# Tuning a helical minibinder against a sigma factor

The starting design is a 65-residue minibinder made of two helices joined by a loop. Its first helix runs along a mostly helical surface of the target, while the loop and second helix add contacts of their own. The target is a sigma-70 family RNA polymerase sigma factor from Paenibacillaceae.

Target sequence: MSLLFLSACENDDDKIYMTDLYERYYPLMKKKACSIVQDYEVVDDLIQEAFLKLIPKISLLRSLSCYKTTSYIVNTIKHVAIDHIRKKARLSNHVYTGLDDDLAEQIPDFQAATEENYMKTEECEALEKAMFQLSERDRTLLYFKYNMEMGDQQIGDLLNIPTRHVRQYVARARHRALHILSEKGEYHV

Starting design: SEEEILAEIAYLRNKLAGMPHVMDFIRSSGKFSEEQKKELMELAEKAKEKFEKELEEYIDKFMKS

Predicted structure:
Amino acid sequence: MSLLFLSACENDDDKIYMTDLYERYYPLMKKKACSIVQDYEVVDDLIQEAFLKLIPKISLLRSLSCYKTTSYIVNTIKHVAIDHIRKKARLSNHVYTGLDDDLAEQIPDFQAATEENYMKTEECEALEKAMFQLSERDRTLLYFKYNMEMGDQQIGDLLNIPTRHVRQYVARARHRALHILSEKGEYHV
Amino acid sequence: SEEEILAEIAYLRNKLAGMPHVMDFIRSSGKFSEEQKKELMELAEKAKEKFEKELEEYIDKFMKS
């Protein structure tokens, strides 16, 4: 499948970003579109249309957490698929439906039902962004604990820290990382 | 629920996006012996494979639900 929507990007950095976004989210968008339309032959066209709608939003998308980005993209394909059904069913009608306004209000689940999952994902993203500003010791603690899922004894042995203190050292490193992001306005506690 | 599945997918994708940085950090470290770096790289690859498998499982759940 050709990624024709990339021709609408203004620069190579945006093309790289949108290609990555497409590869990461294509399966989820296909599933959502297929759940809405019965004519599966148009699904790839709908996904391309959704990505054309995302291009003007690149600055917004770059500012969102992974969870919010996921929600935004899934709702965009939902909107495109529903609009397709309405256009197909009512070709003679002018198509003012208010659908965009309705879909914008459908993201309330993000704030109420998924707060624990949101905070878990948002904290993880914030830690990744802060890694390059941390001391090597703090970065080591967080990589070992979070990305490699090392146990406290193994961390302590490698870093010459008593095992019973590793949890405190990890907590302090995490706090410093989140503080760095809070000062930059990238993460709000 | 669909939202819980999407949240796990986003979490796992974020973990996987960080793994190249973890591996580069291990390779470039001056603190660890070459034997320790080998062991750390094996642990990092194992964690990456675990996250990849879990991500595939959650994507499959989303595709079927």
């Amino acid at each position: 499948m050709s990624l024709l929507f990339l021709s609408a990007c203004e620069n190579d950095d945006d093309k790289i970003y949108m290609t990555d976004l497409y590869e990461r989210y294509y399966p989820l968008m296909k599933k959502k579109a297929c759940s809405i339309v019965q004519d599966y032959e148009v699904v790839d066209d709908l996904i391309q249309e959704a990505f054309l709608k995302l291009i003007p939003k690149i600055s917004l998308l770059r500012s969102l957490s992974c969870y919010k980005t996921t929600s935004y993209i899934v709702n965009t394909i939902k909107h495109v698929a529903i609009d397709h059904i309405r256009k197909k069913a009512r070709l003679s009608n002018h198509v003012y439906t208010g659908l965009d306004d309705d879909l914008a209000e459908q993201i309330p689940d993000f704030q109420a039902a998924t707060e624990e999952n949101y905070m878990k994902t948002e904290e993880c993203e914030a830690l990744e962004k802060a890694m390059f500003q941390l001391s090597e010791r703090d970065r080591t603690l967080l990589y070992f604990k979070y990305n490699m899922e090392m146990g406290d004894q193994q961390i302590g042995d490698l870093l010459n820290i008593p095992t019973r203190h590793v949890r405190q050292y990890v907590a302090r490193a995490r706090h410093r990382a989140l503080h760095i992001l809070s000062e930059k306005g990238e993460y709000h506690v | 629920s669909e939202e819980e599945i999407l949240a796990e997918i986003a979490y796992l994708r974020n973990k996987l996006a960080g793994m190249p940085h973890v591996m580069d950090f291990i390779r470039s470290s001056g603190k660890f012996s070459e034997e320790q770096k080998k062991e750390l790289m094996e642990l990092a690859e194992k964690a990456k494979e675990k996250f990849e498998k879990e991500l595939e499982e959650y994507i499959d759940k989303f595709m079927k639900s």

Every structure and binding outcome here is a computed prediction, not a measurement. Each step makes replacements in the best binder so far, called the baseline, and is judged against it. Replacements come in groups, so an outcome belongs to the whole group.

## Step 1: F25Y and F62Q

F25, in the first helix, rests on target E136, R139, T140 and Y143. F62, in the second, meets target L28 and K31. Do F25Y and F62Q make the binder stick better?

Result: No, predicted binding is worse. Y25 gains a hydrogen bond to target T140, but Q62 holds no lasting contact and the binder shifts. The new bond probably cannot repay the lost nonpolar packing.

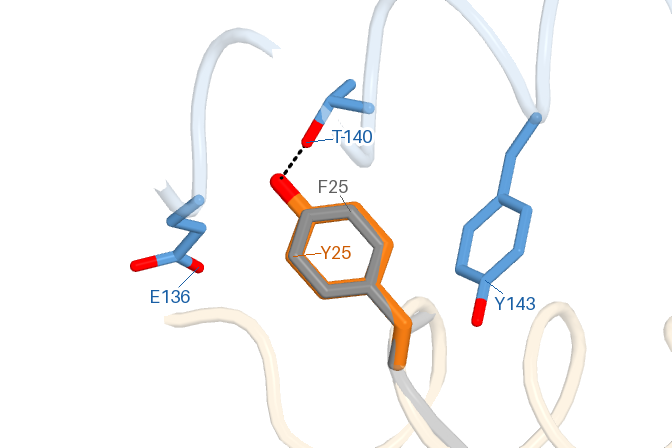
F25Y near target E136, T140 and Y143, with the old side chain overlaid in gray, the new one in orange and target residues in blue. Each close-up shows one of several predicted models, with close polar atoms joined by dashes; the text follows the consensus of the predictions, so the two can differ.

## Step 2: K15G and K64G

First-helix K15 touches target C124 and hydrogen-bonds to the backbone of Y146. K64, near the binder's end, grazes target K31. With glycine at both, is the binder stronger or weaker?

Result: Weaker, in the prediction. G15 only brushes target N147, G64 has no stable partner, and other first-helix contacts disappear. Glycine removes the hydrogen-bonding side chain and may also loosen the helices.

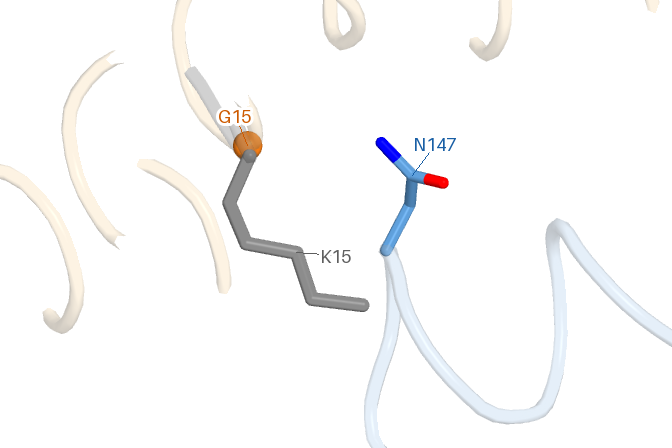
K15G beside target N147.

## Step 3: A7R, G18M and F25L

Along the first helix, A7 touches target Y67 and N117, G18 skims E128 and N147, and F25 lies on the patch around Y143. Do A7R, G18M and F25L weaken binding?

Result: No, they strengthen predicted binding and become the baseline. R7 keeps target Y67, M18 reaches E128, and L25 retains T140 and Y143. Methionine plausibly fills space that glycine leaves empty while steadying the helix.

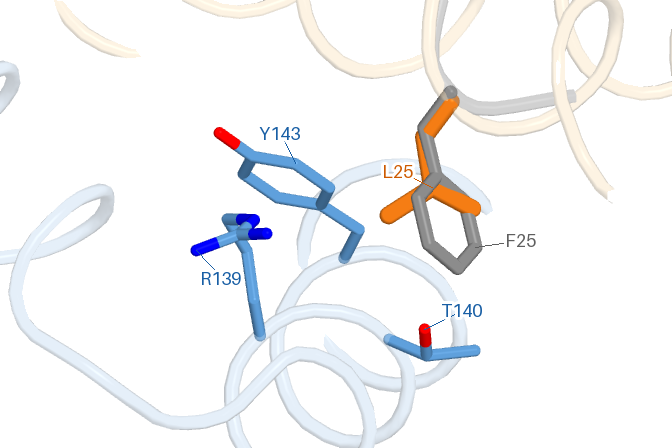
F25L with target R139, T140 and Y143.

## Step 4: E3Y and M63K

Near opposite ends of the binder's chain, E3 grazes target Y67 and M63 leans on target K31. What is the impact of E3Y and M63K?

Result: Computed binding strength decreases sharply. The binder shifts, with Y3 meeting target L3 and T19 and hydrogen-bonding to E23, while K63 only brushes target D12. Tyrosine may favor a competing placement, and lysine may be repelled by target K31.

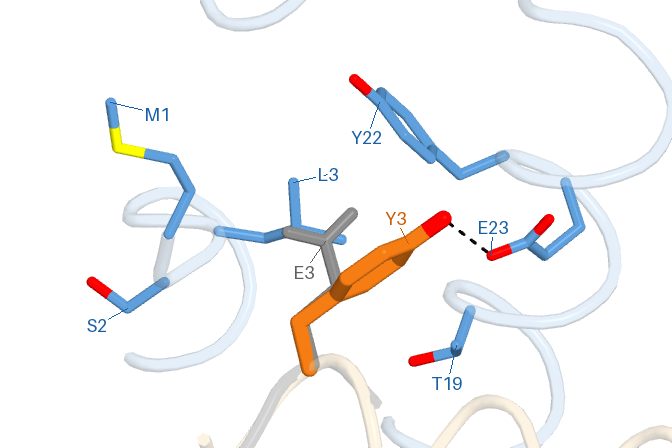
E3Y among target L3, T19, Y22 and E23.

## Step 5: R7Y, K50Y and L55W

R7 lies against target Y67. In the second helix, K50 forms a salt bridge with target E149, and L55 has no regular partner. Say we introduce R7Y, K50Y and L55W: gain, loss or no real change?

Result: A large predicted loss. No reliable bound arrangement emerges, so there are no new contacts to read. Losing the salt bridge and adding bulky rings could both contribute.

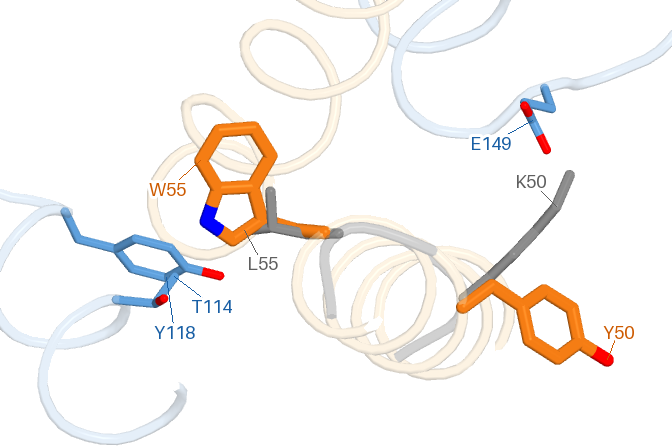
K50Y and L55W laid onto the earlier pose, near target T114, Y118 and E149.

## Step 6: R13L, A17R and M63A

In the baseline's first helix, R13 and A17 only skim target T121 and C124, respectively. M63 still rests on target K31. Do R13L, A17R and M63A help the binder stick?

Result: Yes, predicted binding improves, and all three carry forward. In a shifted pose, L13 settles on target Y25, R17 forms a salt bridge with E128, and A63 keeps K31. Leucine against an aromatic ring and the new charge pair may outweigh R17 lying against the target's similarly positive R24.

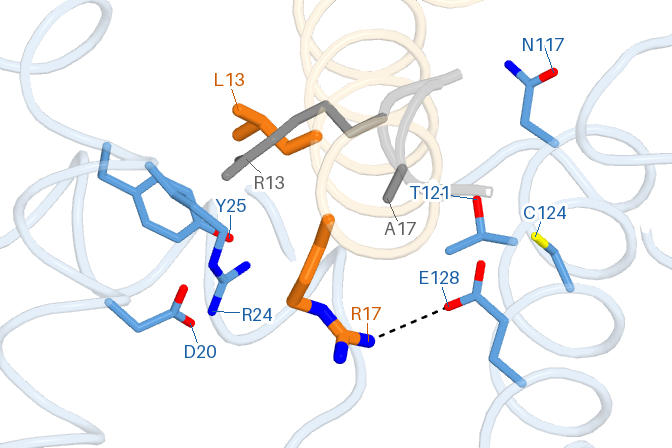
R13L and A17R with target D20, R24, Y25 and E128.

## Step 7: E4R and L40I

First-helix E4 brushes target N117, while second-helix L40 sits on target F144 and L158. Would E4R and L40I give a stronger or weaker binder?

Result: Neither; predicted binding is comparable, so the baseline stays. R4 finds no lasting partner, and I40 keeps both contacts while adding target M148. Gains and losses elsewhere appear to cancel.

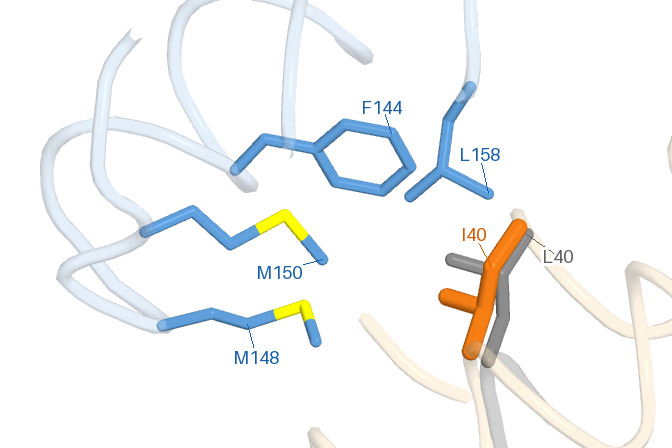
L40I with target F144, M148, M150 and L158.

## Step 8: E2L and F32D

E2, at the start of the first helix, currently has no stable contact. F32, in the loop, nestles against target F144 and L159. Do E2L and F32D weaken binding?

Result: Yes, severely in the prediction, which cannot place the binder with confidence. A likely cause is charged aspartate facing a greasy patch, where shedding its surrounding water is costly.

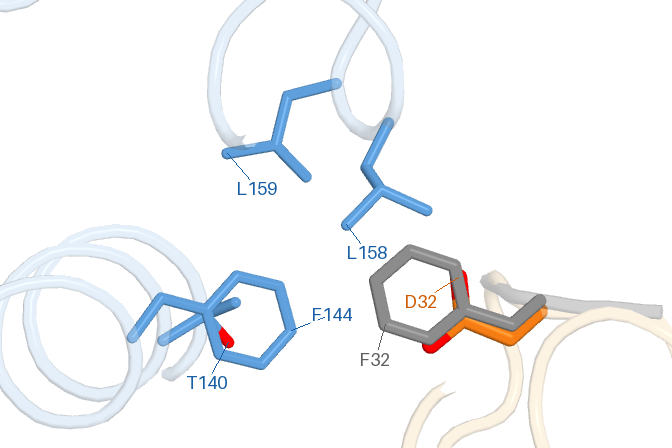
F32D laid onto the earlier pose, beside target T140, F144, L158 and L159.

## Step 9: L13Y, N14Y and M19R

Midway along the first helix, L13 touches target Y25, N14 meets C66 and hydrogen-bonds to E128, and M19 contacts N147. How do L13Y, N14Y and M19R affect binding strength?

Result: Predicted strength falls steeply, leaving no trustworthy pose. Adjacent tyrosines may be too bulky for this stretch, though the added charge could also matter.

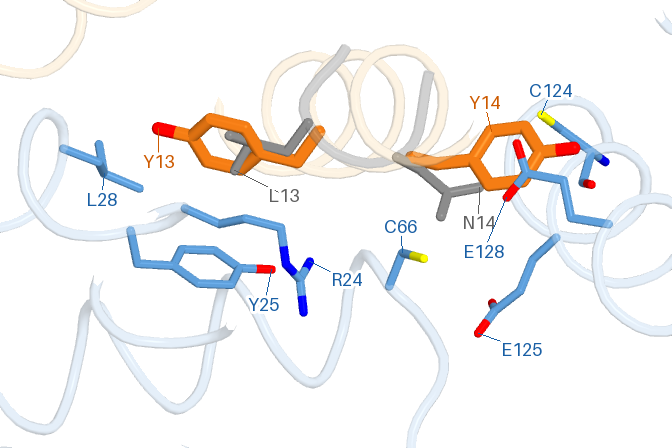
L13Y and N14Y laid onto the earlier pose, near target Y25, C66 and E128.

## Step 10: A47V and I59M

In the second helix, A47 hardly reaches target N147 and M148, while I59 lies across P27, L28 and K31. Say we make A47V and I59M: gain, loss or no real change?

Result: A predicted gain, and the pair joins the baseline. V47 now presses on target M148, as do binder L43 and A44, while M59 keeps isoleucine's partners. Although binder I26 loosens from M148, closer second-helix packing there probably helps.

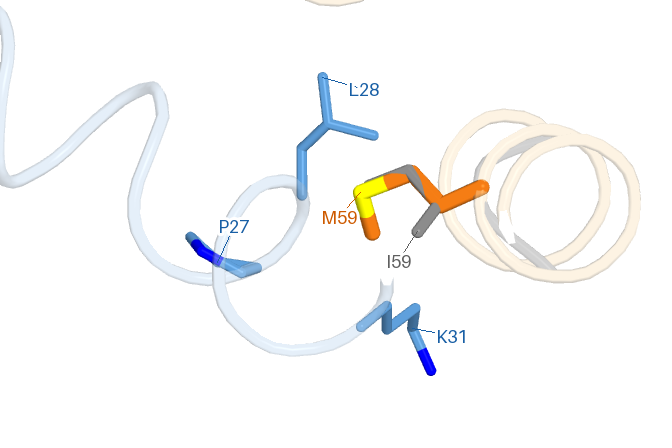
I59M against target P27, L28 and K31.

## Step 11: L6G, R17H and F51N

First-helix L6 sits on target Y67, T70 and S71, and R17 now pairs with both D20 and E128. Second-helix F51 rests on target E149. Do L6G, R17H and F51N improve the binder's hold?

Result: No, predicted binding is much worse. The binder adopts a different pose, where G6 grazes target Y146, N51 grazes Y143, and H17 has no steady partner. Removing packing and salt bridges together likely unmoors it.

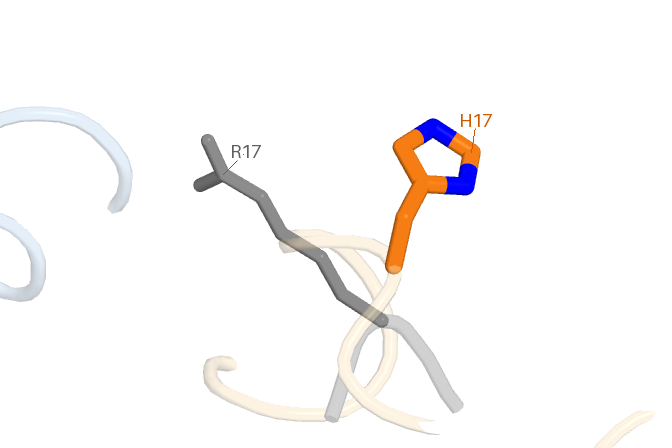
R17H, with no target residue close enough to draw.

## Step 12: M18N and F62K

M18 lies against target E128 and Y143, and F62 now contacts target K32 and V74. Is the binder stronger or weaker with M18N and F62K?

Result: Far weaker as modelled, with no dependable placement. Both replacements trade nonpolar packing for polar groups, and lysine would probably put a positive charge beside target K32.

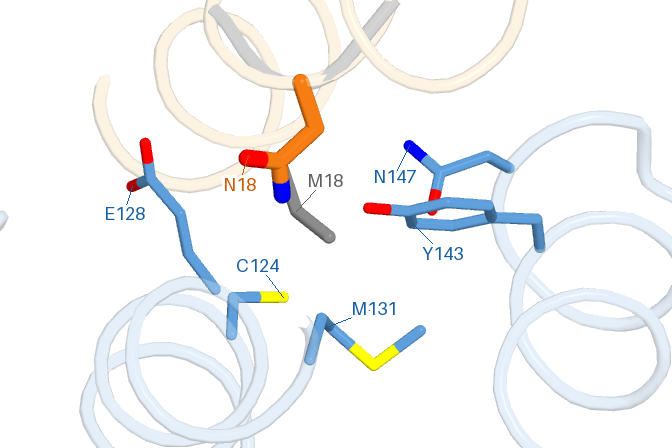
M18N laid onto the earlier pose, among target E128, M131 and Y143.

## Step 13: Y11W and F62H

First-helix Y11 leans on target K120, and F62 on target K32 and V74. Do Y11W and F62H, which both keep an aromatic ring, weaken binding?

Result: Yes, predicted binding drops greatly and the pose becomes uncertain. A ring alone seems insufficient: tryptophan may be too large, histidine too polar, or both.

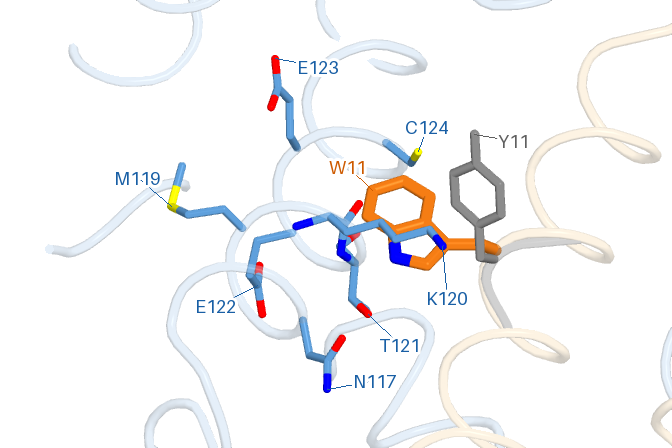
Y11W laid onto the earlier pose, near target K120, T121 and C124.

## Step 14: M18Q and M59K

M18 touches target E128 and Y143, while M59 covers target P27, L28 and K31. What do M18Q and M59K do to binding strength?

Result: Computed strength decreases heavily, and no convincing complex forms. Glutamine is close to methionine in size, so polarity may be the trouble at position 18. Lysine near target K31 is an equally plausible cause.

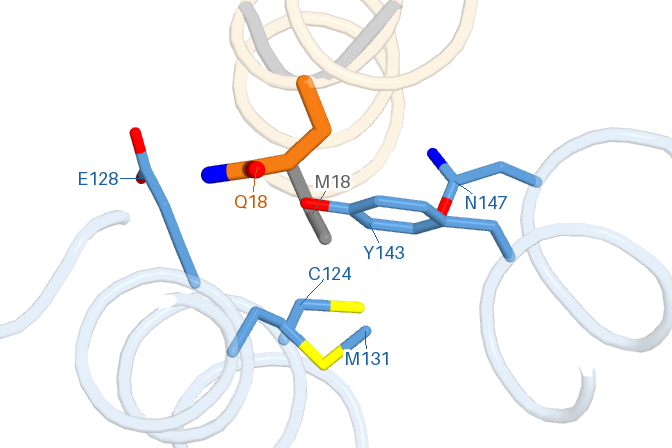
M18Q laid onto the earlier pose, among target E128, M131 and Y143.

## Step 15: E2Q and R7K

E2 just reaches target K78, and R7 rests on target Y67. Say we build in E2Q and R7K: gain, loss or no real change?

Result: A large predicted loss. Neither new residue keeps a stable contact, the binder shifts, and its R17 loses the salt bridge to target E128. Arginine's flat end may suit tyrosine better than lysine does, but that hardly explains so large a drop.

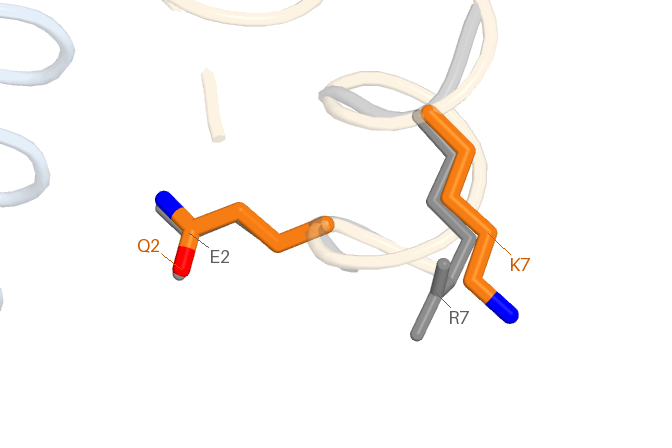
R7K and E2Q, with no target residue near enough to show.

## Step 16: R7K, V22I and L25M

R7 contacts target Y67. Further along that helix, V22 meets target Y143, N147 and M148, and L25 meets R139, T140 and Y143. Do R7K, V22I and L25M make the binder stick better?

Result: No, binding is predicted to worsen. K7 and I22 keep the same partners, while M25 swaps target R139 for F144. These contacts do not explain the decline.

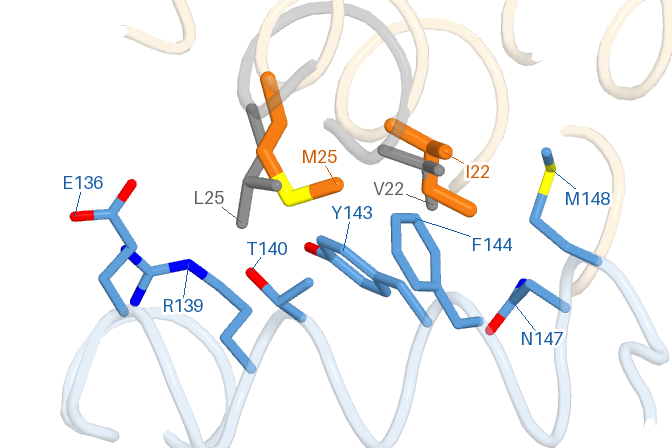
L25M and V22I with target T140, Y143, F144, N147 and M148.

## Step 17: E8M and I26M

In the first helix, E8 forms a salt bridge with target K120, and I26 lightly touches F144 and M148. Would E8M and I26M leave the binder stronger or weaker?

Result: Much weaker by prediction, with no reliable pose. Methionine cannot maintain the charge pair, which may explain part of the loss.

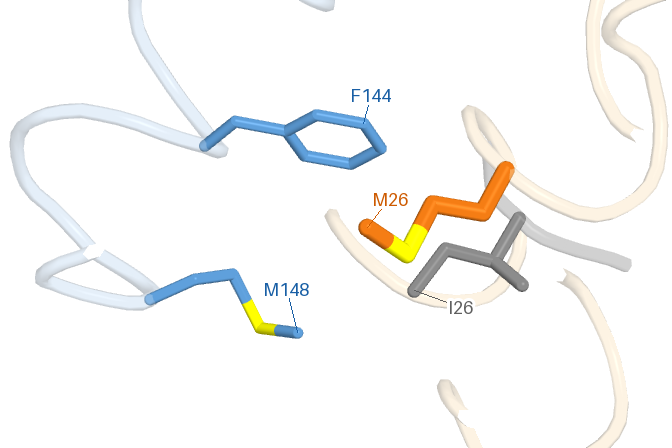
I26M laid onto the earlier pose, beside target F144 and M148.

## Step 18: K15W, V22W and F32L

K15 hydrogen-bonds to the backbone of target Y146, V22 fits against Y143, N147 and M148, and F32 covers F144, L158 and L159. Do K15W, V22W and F32L weaken binding?

Result: Yes, predicted binding is far worse, and the binder's placement is unresolved. Tryptophan probably overfills valine's space, though the other replacements may cost contacts too.

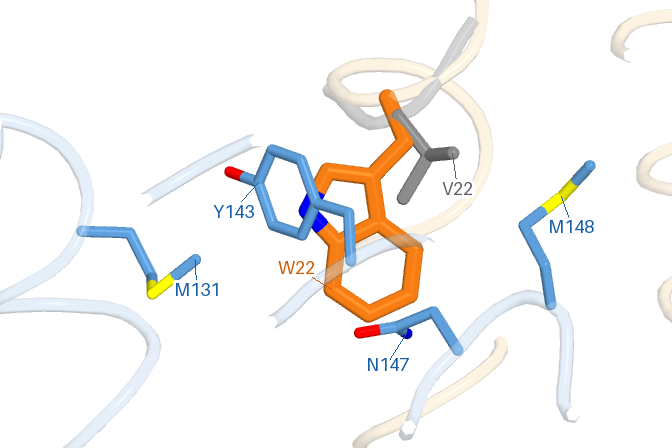
V22W laid onto the earlier pose, among target M131, Y143, N147 and M148.

## The final design and what the target wants

The best design is the baseline from step 10, carrying A7R, R13L, A17R, G18M, F25L, A47V, I59M and M63A. It is predicted to bind far better than the start, with a confidently modelled interface.

Final design: SEEEILREIAYLLNKLRMMPHVMDLIRSSGKFSEEQKKELMELAEKVKEKFEKELEEYMDKFAKS

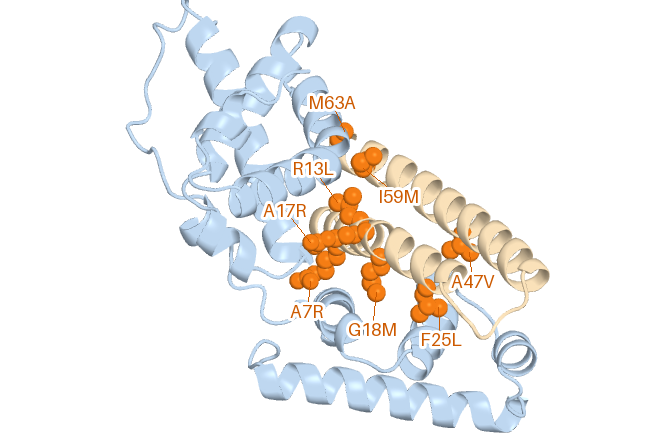
The whole final complex, with the target pale blue, the binder pale orange and side chains that differ from the start as orange spheres.

The predictions favor well-fitted nonpolar side chains on two target regions. Around target Y143, F144 and M148, the binder uses M18, V22, L25, F32, L43 and V47, with leucine or apparently isoleucine at 40. Across target Y25, L28, Y67 and V74, it uses L6, I9, L13, M59 and F62.

Charged side chains complete the favored interface. Binder R7 lies on target Y67, and binder K15 hydrogen-bonds to the target backbone. Binder E8, R17 and K50 pair with target K120, D20/E128 and E149, respectively, while binder E56 and D60 pair with target K31.

Although no replacement is tested alone, the predictions argue against polar or charged residues at binder positions 18, 32, 59 and 62, glycine at 6 or 15, lysine at 7, and large rings at 13, 14 or 22. They favor keeping the salt bridges and giving small residues that fall just short of the target, as at 17, 18 and 47, a larger side chain that matches the surface opposite.